Reading side-chain edits in an antibody Fv against phosphonoacetate hydrolase

The target is phosphonoacetate hydrolase, with this sequence: MEVKDSNGNLLNDGDSVTVIKDLKVRGSSGVIKRGTMVRNIRLTDFEGEVEGKVEKTMMVLKTEFLKKA

The starting Fv, numbered sequentially along each chain, is: VH: EVQLVQSGAEVKKPGASVKVSCKASGYTFIDSPIHWVRQAPGQGLEWIGGIYLVLGKAKYRQKFQGRVTMTADTSTSTVYMELSSLRSEDTAVYYCARLGIDGPDDAYGYYLDVWGQGTLVTVSS VL: DVQVTQSPSSLSASVGDRVTITCRSSQSDDDDDDKKSLSWYLHKPGKAPQLLIYEVSNRESGVPDRFSGSGSGTDFTLTISSLQPEDFATYYCMQMERFIATFGQGTKVEIK

Structure prediction before any mutation:
């Protein structure tokens, strides 16, 4: 299984990505702002998403909104 | 209002199968994975598996691998869990629960924010 | 797979007491605590489980202020600052990693 960013680049455990648009966080008026760097991502068994820490919170991020850094 | 409504109680004999439904409403069905958790009498909560609806893929706890199948019908916003080769130890209340997410653009965390009311499955000879 | 050990298995306390429940998870395969997601649930007989705390320390909407979560690494804590009669229930922590969820064994809180 291959996990790819929004531009088709392969993603692997430990990669860094940037968020390409503002993302809403559940239960908050805050967002993950476009351009936010998420380091040391971890792949799941599902293509189309990765796990990453944003401001000390573990989040699942859709790869269509990510660009490999 | 976000709701998960499950099918009614079932009584089964050992060796049979059971299929429990979980109908979602009040949110965009495909955006949030559905997980299944059970509680047998006198026991704690036990995760069975979950289905990622965007991809139509499921992941199961190893002990259930080969006996459980999770499927979805997007036209009715319903997830199903089928457990086969039932044993008395499968007597439990089965819950569906939604993995928290707020819309298609959102990032989400791993937590189960909305739960169905539970379905009692009794396996007796 | 991740193992989650919860303690104590039961406790009795009076209304107004401060109650602390702990949850210890096994280390992940890369020893990266930053990738853990831990949540706390309340479960009363005849009811569905109810989310209390998500992502270690965030209180779910409608959950009273007396509930708080904390922790890092492998050790996590749910605190009830002033126990109320409606707080008798069994409490579970849950860690989810790579879509796989693991619940603690549960802590039954009984009110004197």
């Amino acid at each position: 299984m291959e996990v790819k960013d929004s531009n088709g680049n392969l993603l692997n455990d430990g990669d860094s990505v940037t968020v390409i648009k503002d993302l809403k966080v559940r239960g908050s008026s805050g967002v993950i702002k476009r351009g936010t760097m998420v380091r040391n991502i971890r792949l799941t068994d599902f293509e189309g998403e990765v796990e990453g820490k944003v401001e000390k919170t573990m989040m699942v991020l859709k790869t269509e909104f990510l660009k490999k850094a | 209002e976000v709701q998960l409504v499950q099918s009614g109680a079932e009584v089964k004999k050992p060796g049979a199968s059971v299929k429990v439904s979980c109908k979602a409403s009040g949110y965009t069905f495909i955006d949030s994975p559905i997980h299944w958790v059970r509680q047998a009498p006198g026991q704690g909560l036990e995760w069975i598996g979950g289905i990622y609806l965007v991809l139509g893929k499921a992941k199961y706890r190893q002990k259930f691998q080969g006996r459980v199948t999770m499927t979805a019908d997007t036209s009715t916003s319903t997830v199903y869990m089928e457990l086969s080769s039932l044993r008395s130890e499968d007597t439990a209340v089965y819950y569906c629960a939604r993995l928290g997410i707020d819309g298609p653009d959102d990032a989400y965390g791993y937590y189960l924010d909305v739960w169905g009311q539970g379905t009692l499955v009794t396996v007796s000879s | 797979d991740v193992q989650v050990t919860q303690s104590p298995s039961s406790l009795s306390a009076s209304v107004g007491d401060r109650v602390t429940i702990t949850c210890r998870s096994s280390q992940s395969d890369d020893d990266d605590d930053d990738k853990k997601s831990l949540s706390w649930y309340l479960h009363k007989p005849g009811k569905a489980p109810q989310l209390l705390i998500y992502e270690v320390s965030n209180r779910e909407s409608g959950v009273p202020d007396r509930f708080s979560g904390s922790g890092s690494g492998t050790d996590f804590t749910l605190t009830i600052s002033s126990l109320q009669p409606e707080d008798f229930a069994t409490y579970y922590c849950m860690q989810m990693e790579r879509f796989i969820a693991t619940f603690g064994q549960g802590t039954k809180v009984e009110i004197k």

All structures and effects on binding described here are computed rather than measured, and they may be mistaken.

The first mutant carries VH L55Y, in CDR-H2, and is predicted to bind much better than the start. Leucine rests against target E47 alone, whereas tyrosine spreads across target F46, E47 and G48 and hydrogen-bonds to the G48 backbone. Nearby, VH K57 gains a hydrogen bond to the backbone of target D45. A broad ring with a polar tip probably suits this loop because it can both cover the surface and pair with exposed backbone. This mutant becomes the baseline.

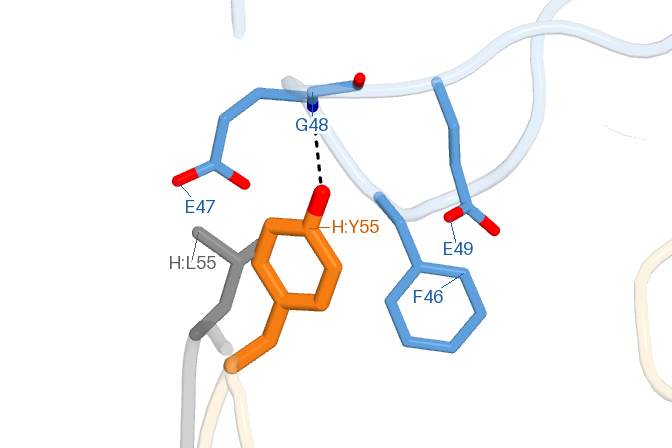
VH L55Y, with the old side chain in gray, the new one in orange, and target F46, E47, G48 and E49 in blue. Dashes in these pictures mark polar contacts in a single prediction; only those that persist from model to model count as bonds in the text.

VH D113Q, in CDR-H3, is computed to be strongly unfavorable. Aspartate forms a salt bridge with target R26, while neutral glutamine only grazes it. VL Y54 picks up contact with the arginine, but that apparently cannot replace the charge pair. The baseline keeps its aspartate.

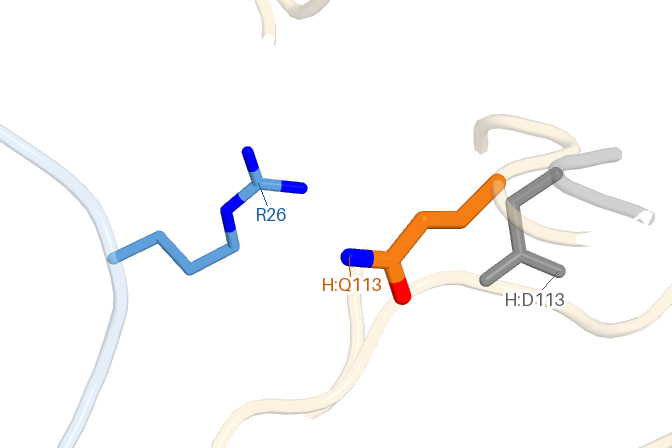
VH D113Q beside target R26.

With VH G109I, also in CDR-H3, the Fv is a far better predicted binder. Glycine has no side chain and hardly reaches target M58. Isoleucine settles against target V25 and T57, and VL E55 gains a hydrogen bond to the backbone of target M58. The branched hydrophobic side chain likely fills space that glycine leaves empty. The edit joins the baseline.

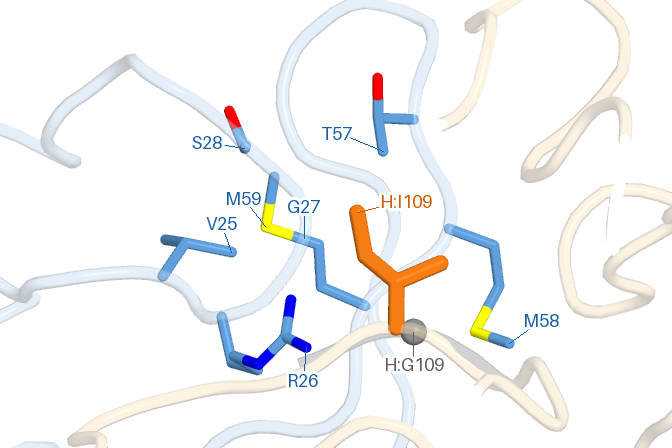
VH G109I among target V25, R26, G27, S28, T57, M58 and M59.

The framework edit VL Y54W leaves predicted binding about the same. Tyrosine lies against target G27 and hydrogen-bonds to its backbone. Tryptophan keeps the contact without the bond, which suggests that either aromatic ring covers this spot adequately. Tyrosine stays.

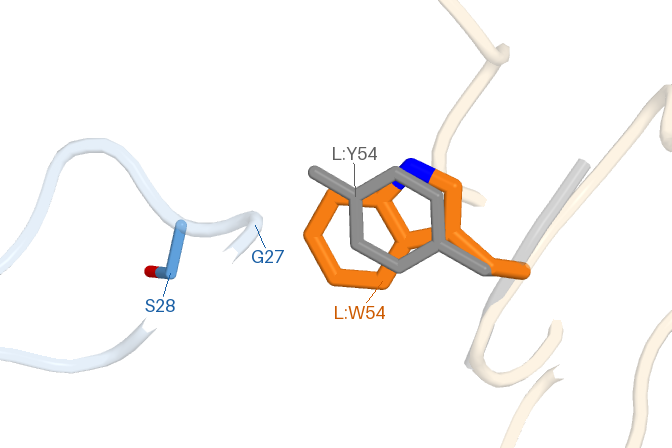
VL Y54W next to target G27 and S28.

VL R98L, in CDR-L3, is expected to hurt binding. The original arginine sits close to the like-charged target R42. Leucine removes that repulsion, touches target R42 and E51, and preserves the hydrogen bond from its own backbone to E51, so the local contacts do not explain the result. The cost may lie in CDR-L1, where VL D30 loses a salt bridge to target R42 and VL K35 loses hydrogen bonds to target N40 and R42. The edit is dropped.

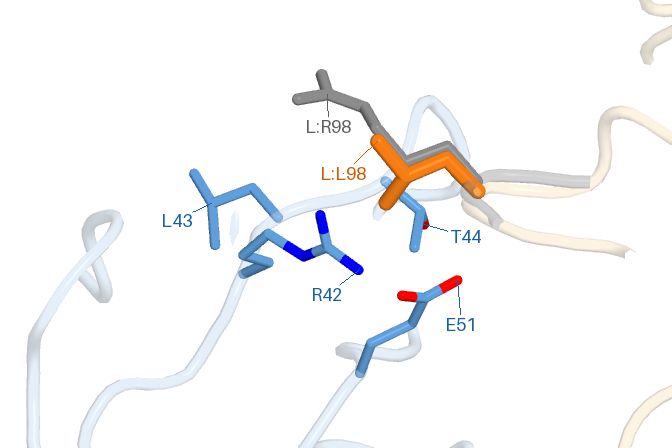
VL R98L with target R42, L43, T44 and E51.

One position along, the VL F99H mutant is a much poorer predicted binder. Phenylalanine leans on target F46. Histidine touches target T44, F46 and E49 and hydrogen-bonds to E49, but VH Y52 loses its hold on that glutamate and VH Y55 loses contact with target G48. The more polar ring may compete with CDR-H2 while making a poorer partner for target F46. A new hydrogen bond can come at the expense of an existing one, and the baseline retains phenylalanine.

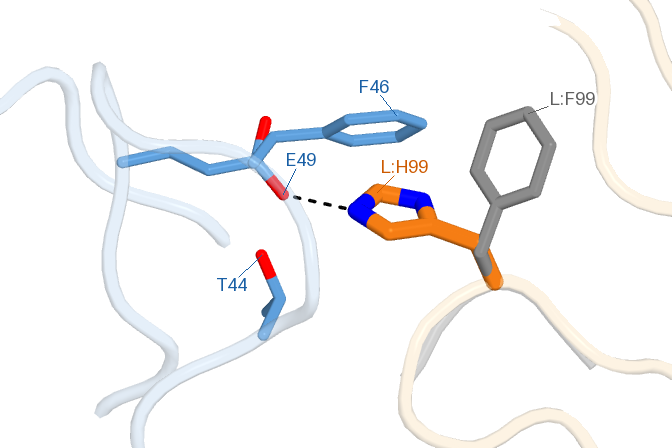
VL F99H near target T44, F46 and E49.

VH G100P, in CDR-H3, is predicted to bind better. Neither glycine nor proline does more than brush target R26, and the gains appear further along the loop. VH D102 forms a salt bridge with target R26, VH D106 pairs its backbone with that of target K62, and VH A107 meets target V25. Proline restricts backbone motion, so it plausibly holds the loop in a shape that fits. The edit is carried into the baseline.

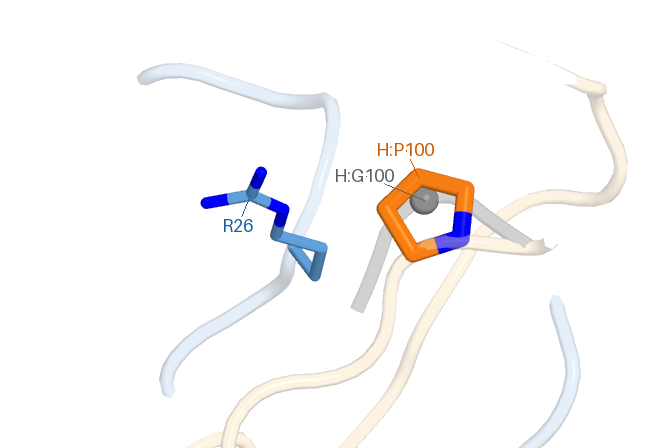
VH G100P alongside target R26.

VH Y111T, in the same loop, is computed to be roughly neutral. Tyrosine contacts target G27, while the smaller threonine has no lasting partner on the target. Other CDR-H3 contacts with target R26 and K62 are traded among neighbors, perhaps offsetting one another. The baseline is unchanged.

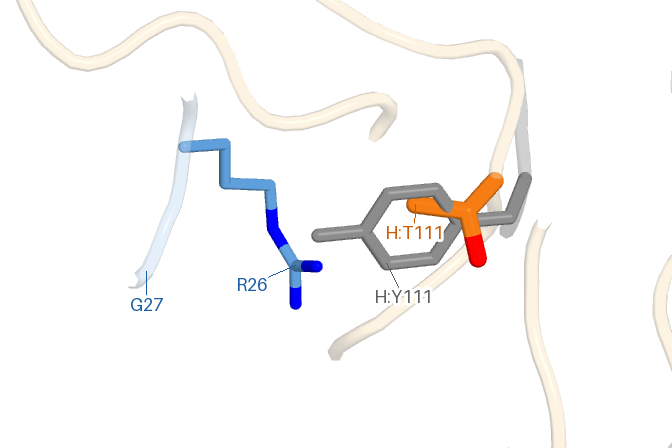
VH Y111T with target R26 and G27.

VH Y111E likewise makes little difference to predicted binding. Glutamate gives up the contact with target G27 and forms no steady salt bridge, although target R26 is nearby. Together with the threonine mutant, this suggests that the ring here is dispensable. The edit is not kept.

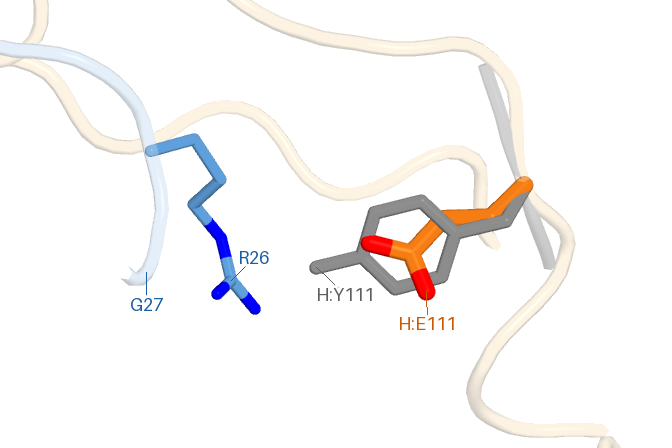
VH Y111E with target R26 and G27.

The VH D105E mutant, again in CDR-H3, is predicted to bind about as well as the baseline. Aspartate touches target R26 and uses its backbone to hydrogen-bond to target K62. The longer glutamate only skims K62, while VH I109 gains contact with target V25 and VL D32 pairs with target R42. These shifts may balance out, and aspartate remains.

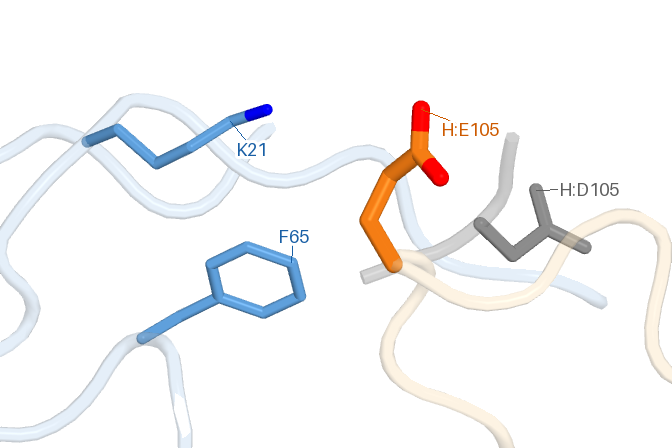
VH D105E near target K21 and F65, with the old binder superimposed on the new pose.

VH Y108L, in CDR-H3, is expected to hurt binding severely. Tyrosine lies across target E49 and V60, hydrogen-bonds to E49, and pairs its backbone with that of V60. Leucine keeps the backbone pairing but rests against target R26 instead, and VH D102 loses its salt bridge to that arginine. Leucine seems to lack the reach and the hydroxyl needed to span these strand residues. The edit is discarded.

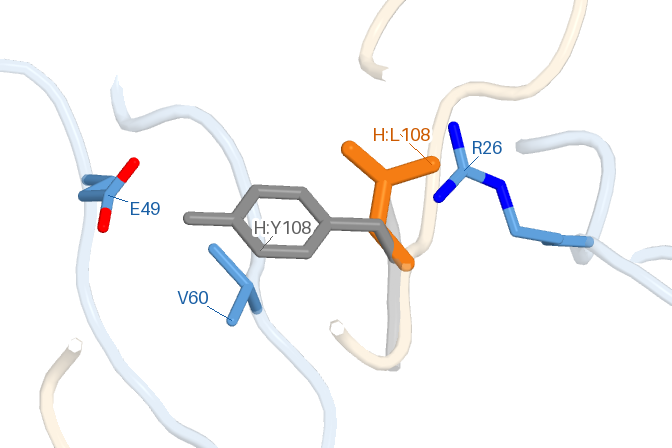
VH Y108L among target R26, E49 and V60.

In CDR-L1, VL D34Q has no clear effect on predicted binding. Aspartate forms a salt bridge with target K53, and glutamine stays against the lysine without the charge pairing. The same substitution is predicted to be costly at VH D113, so the worth of a salt bridge seems to depend on its setting. The baseline stands.

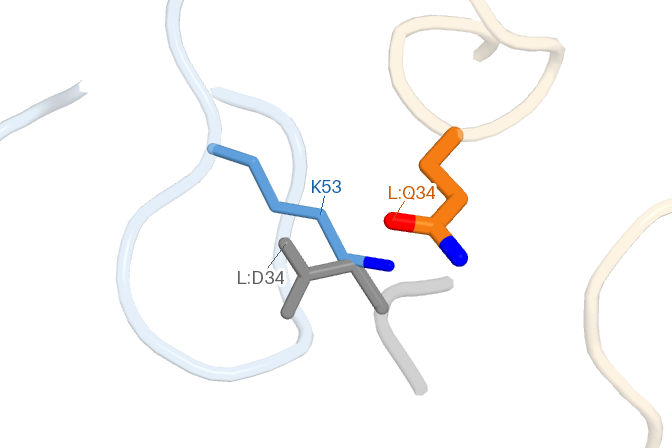
VL D34Q beside target K53, with the old binder overlaid on the new pose.

VL E97L, in CDR-L3, gives a comparable predicted binder. Glutamate's salt bridge to target R42 disappears, and leucine makes only glancing contact with target R42 and E51. VL D32 takes up a salt bridge with the same arginine, which may compensate. The edit is not carried forward.

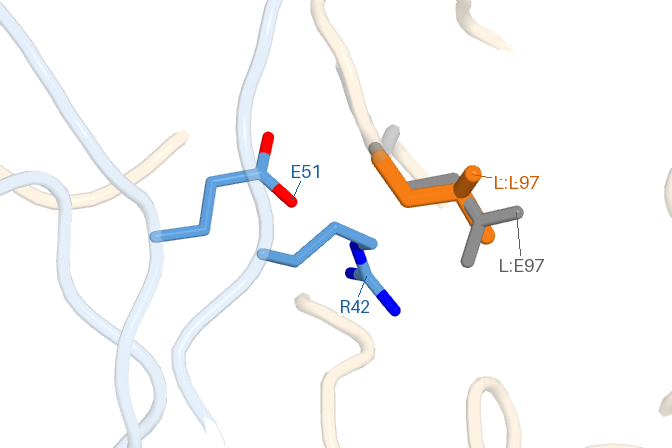
VL E97L with target R42 and E51.

VL D32I, in CDR-L1, is expected neither to help nor to hurt. In the baseline this aspartate has no consistent target contact, and isoleucine scarcely reaches target N40. A hydrophobic side chain presumably gains little where so little of it meets the target. Aspartate is retained.

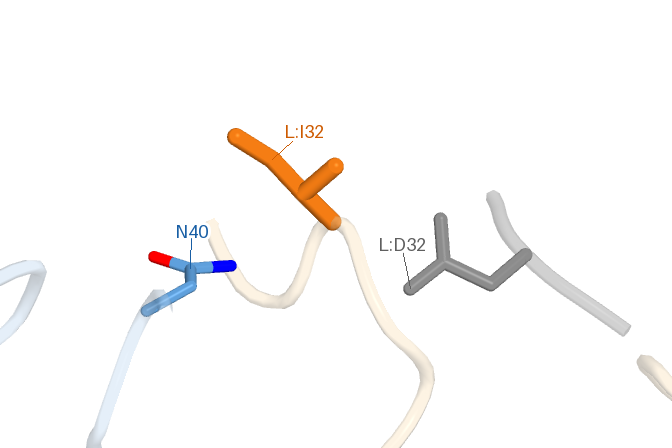
VL D32I near target N40, with the old binder placed onto the new pose.

The CDR-H3 mutant VH Y108I is predicted to bind worse. Isoleucine preserves both the packing and the backbone pairing with target V60, but loses tyrosine's contact and hydrogen bond with target E49. Keeping the V60 packing may be why it fares less badly than leucine. Both mutants point to the value of reaching target E49 from this position, and tyrosine stays.

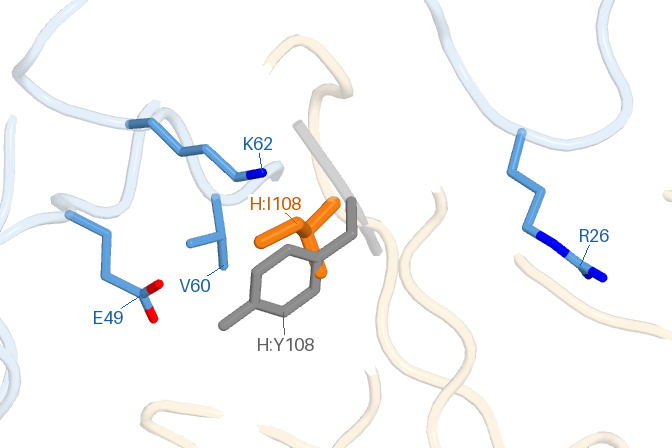
VH Y108I among target R26, E49, V60 and K62.

The best design overall combines VH L55Y, VH G109I and VH G100P, and is predicted to bind far better than the start, with a confidently modelled interface.

Its sequence is: VH: EVQLVQSGAEVKKPGASVKVSCKASGYTFIDSPIHWVRQAPGQGLEWIGGIYLVYGKAKYRQKFQGRVTMTADTSTSTVYMELSSLRSEDTAVYYCARLPIDGPDDAYIYYLDVWGQGTLVTVSS VL: DVQVTQSPSSLSASVGDRVTITCRSSQSDDDDDDKKSLSWYLHKPGKAPQLLIYEVSNRESGVPDRFSGSGSGTDFTLTISSLQPEDFATYYCMQMERFIATFGQGTKVEIK

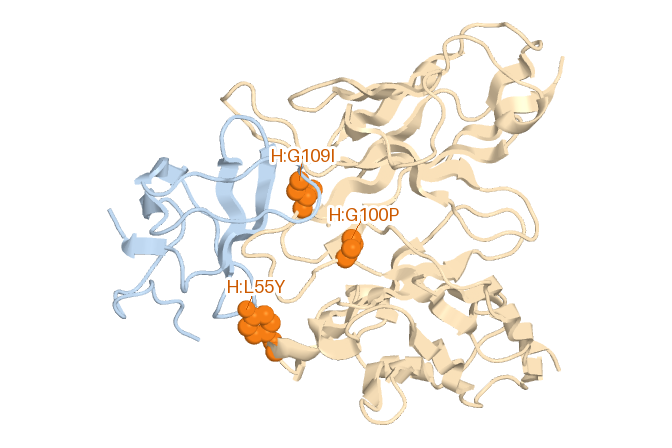
The whole final complex, with the target in pale blue, the binder in pale orange, and side chains that differ from the start as orange spheres.

For this target, the predictions favor aromatic side chains around the stretch from F46 to E49: tyrosine at VH 55, phenylalanine at VL 99, and tyrosine at VH 108, which spans target E49 and V60. They also favor a branched hydrophobic residue at VH 109, against target T57, and proline at VH 100, probably to shape CDR-H3. Acidic partners suit target R26. Aspartate at VH 113 is strongly preferred to glutamine, although VH D102 supplies the salt bridge in the final model.

The edits to avoid, by these predictions, are aliphatic replacements for VH Y108, histidine at VL 99, leucine at VL 98 and loss of the charge at VH 113. VH 105 and 111 and VL 32, 34, 54 and 97 each tolerate the substitutions tried, with no computed gain.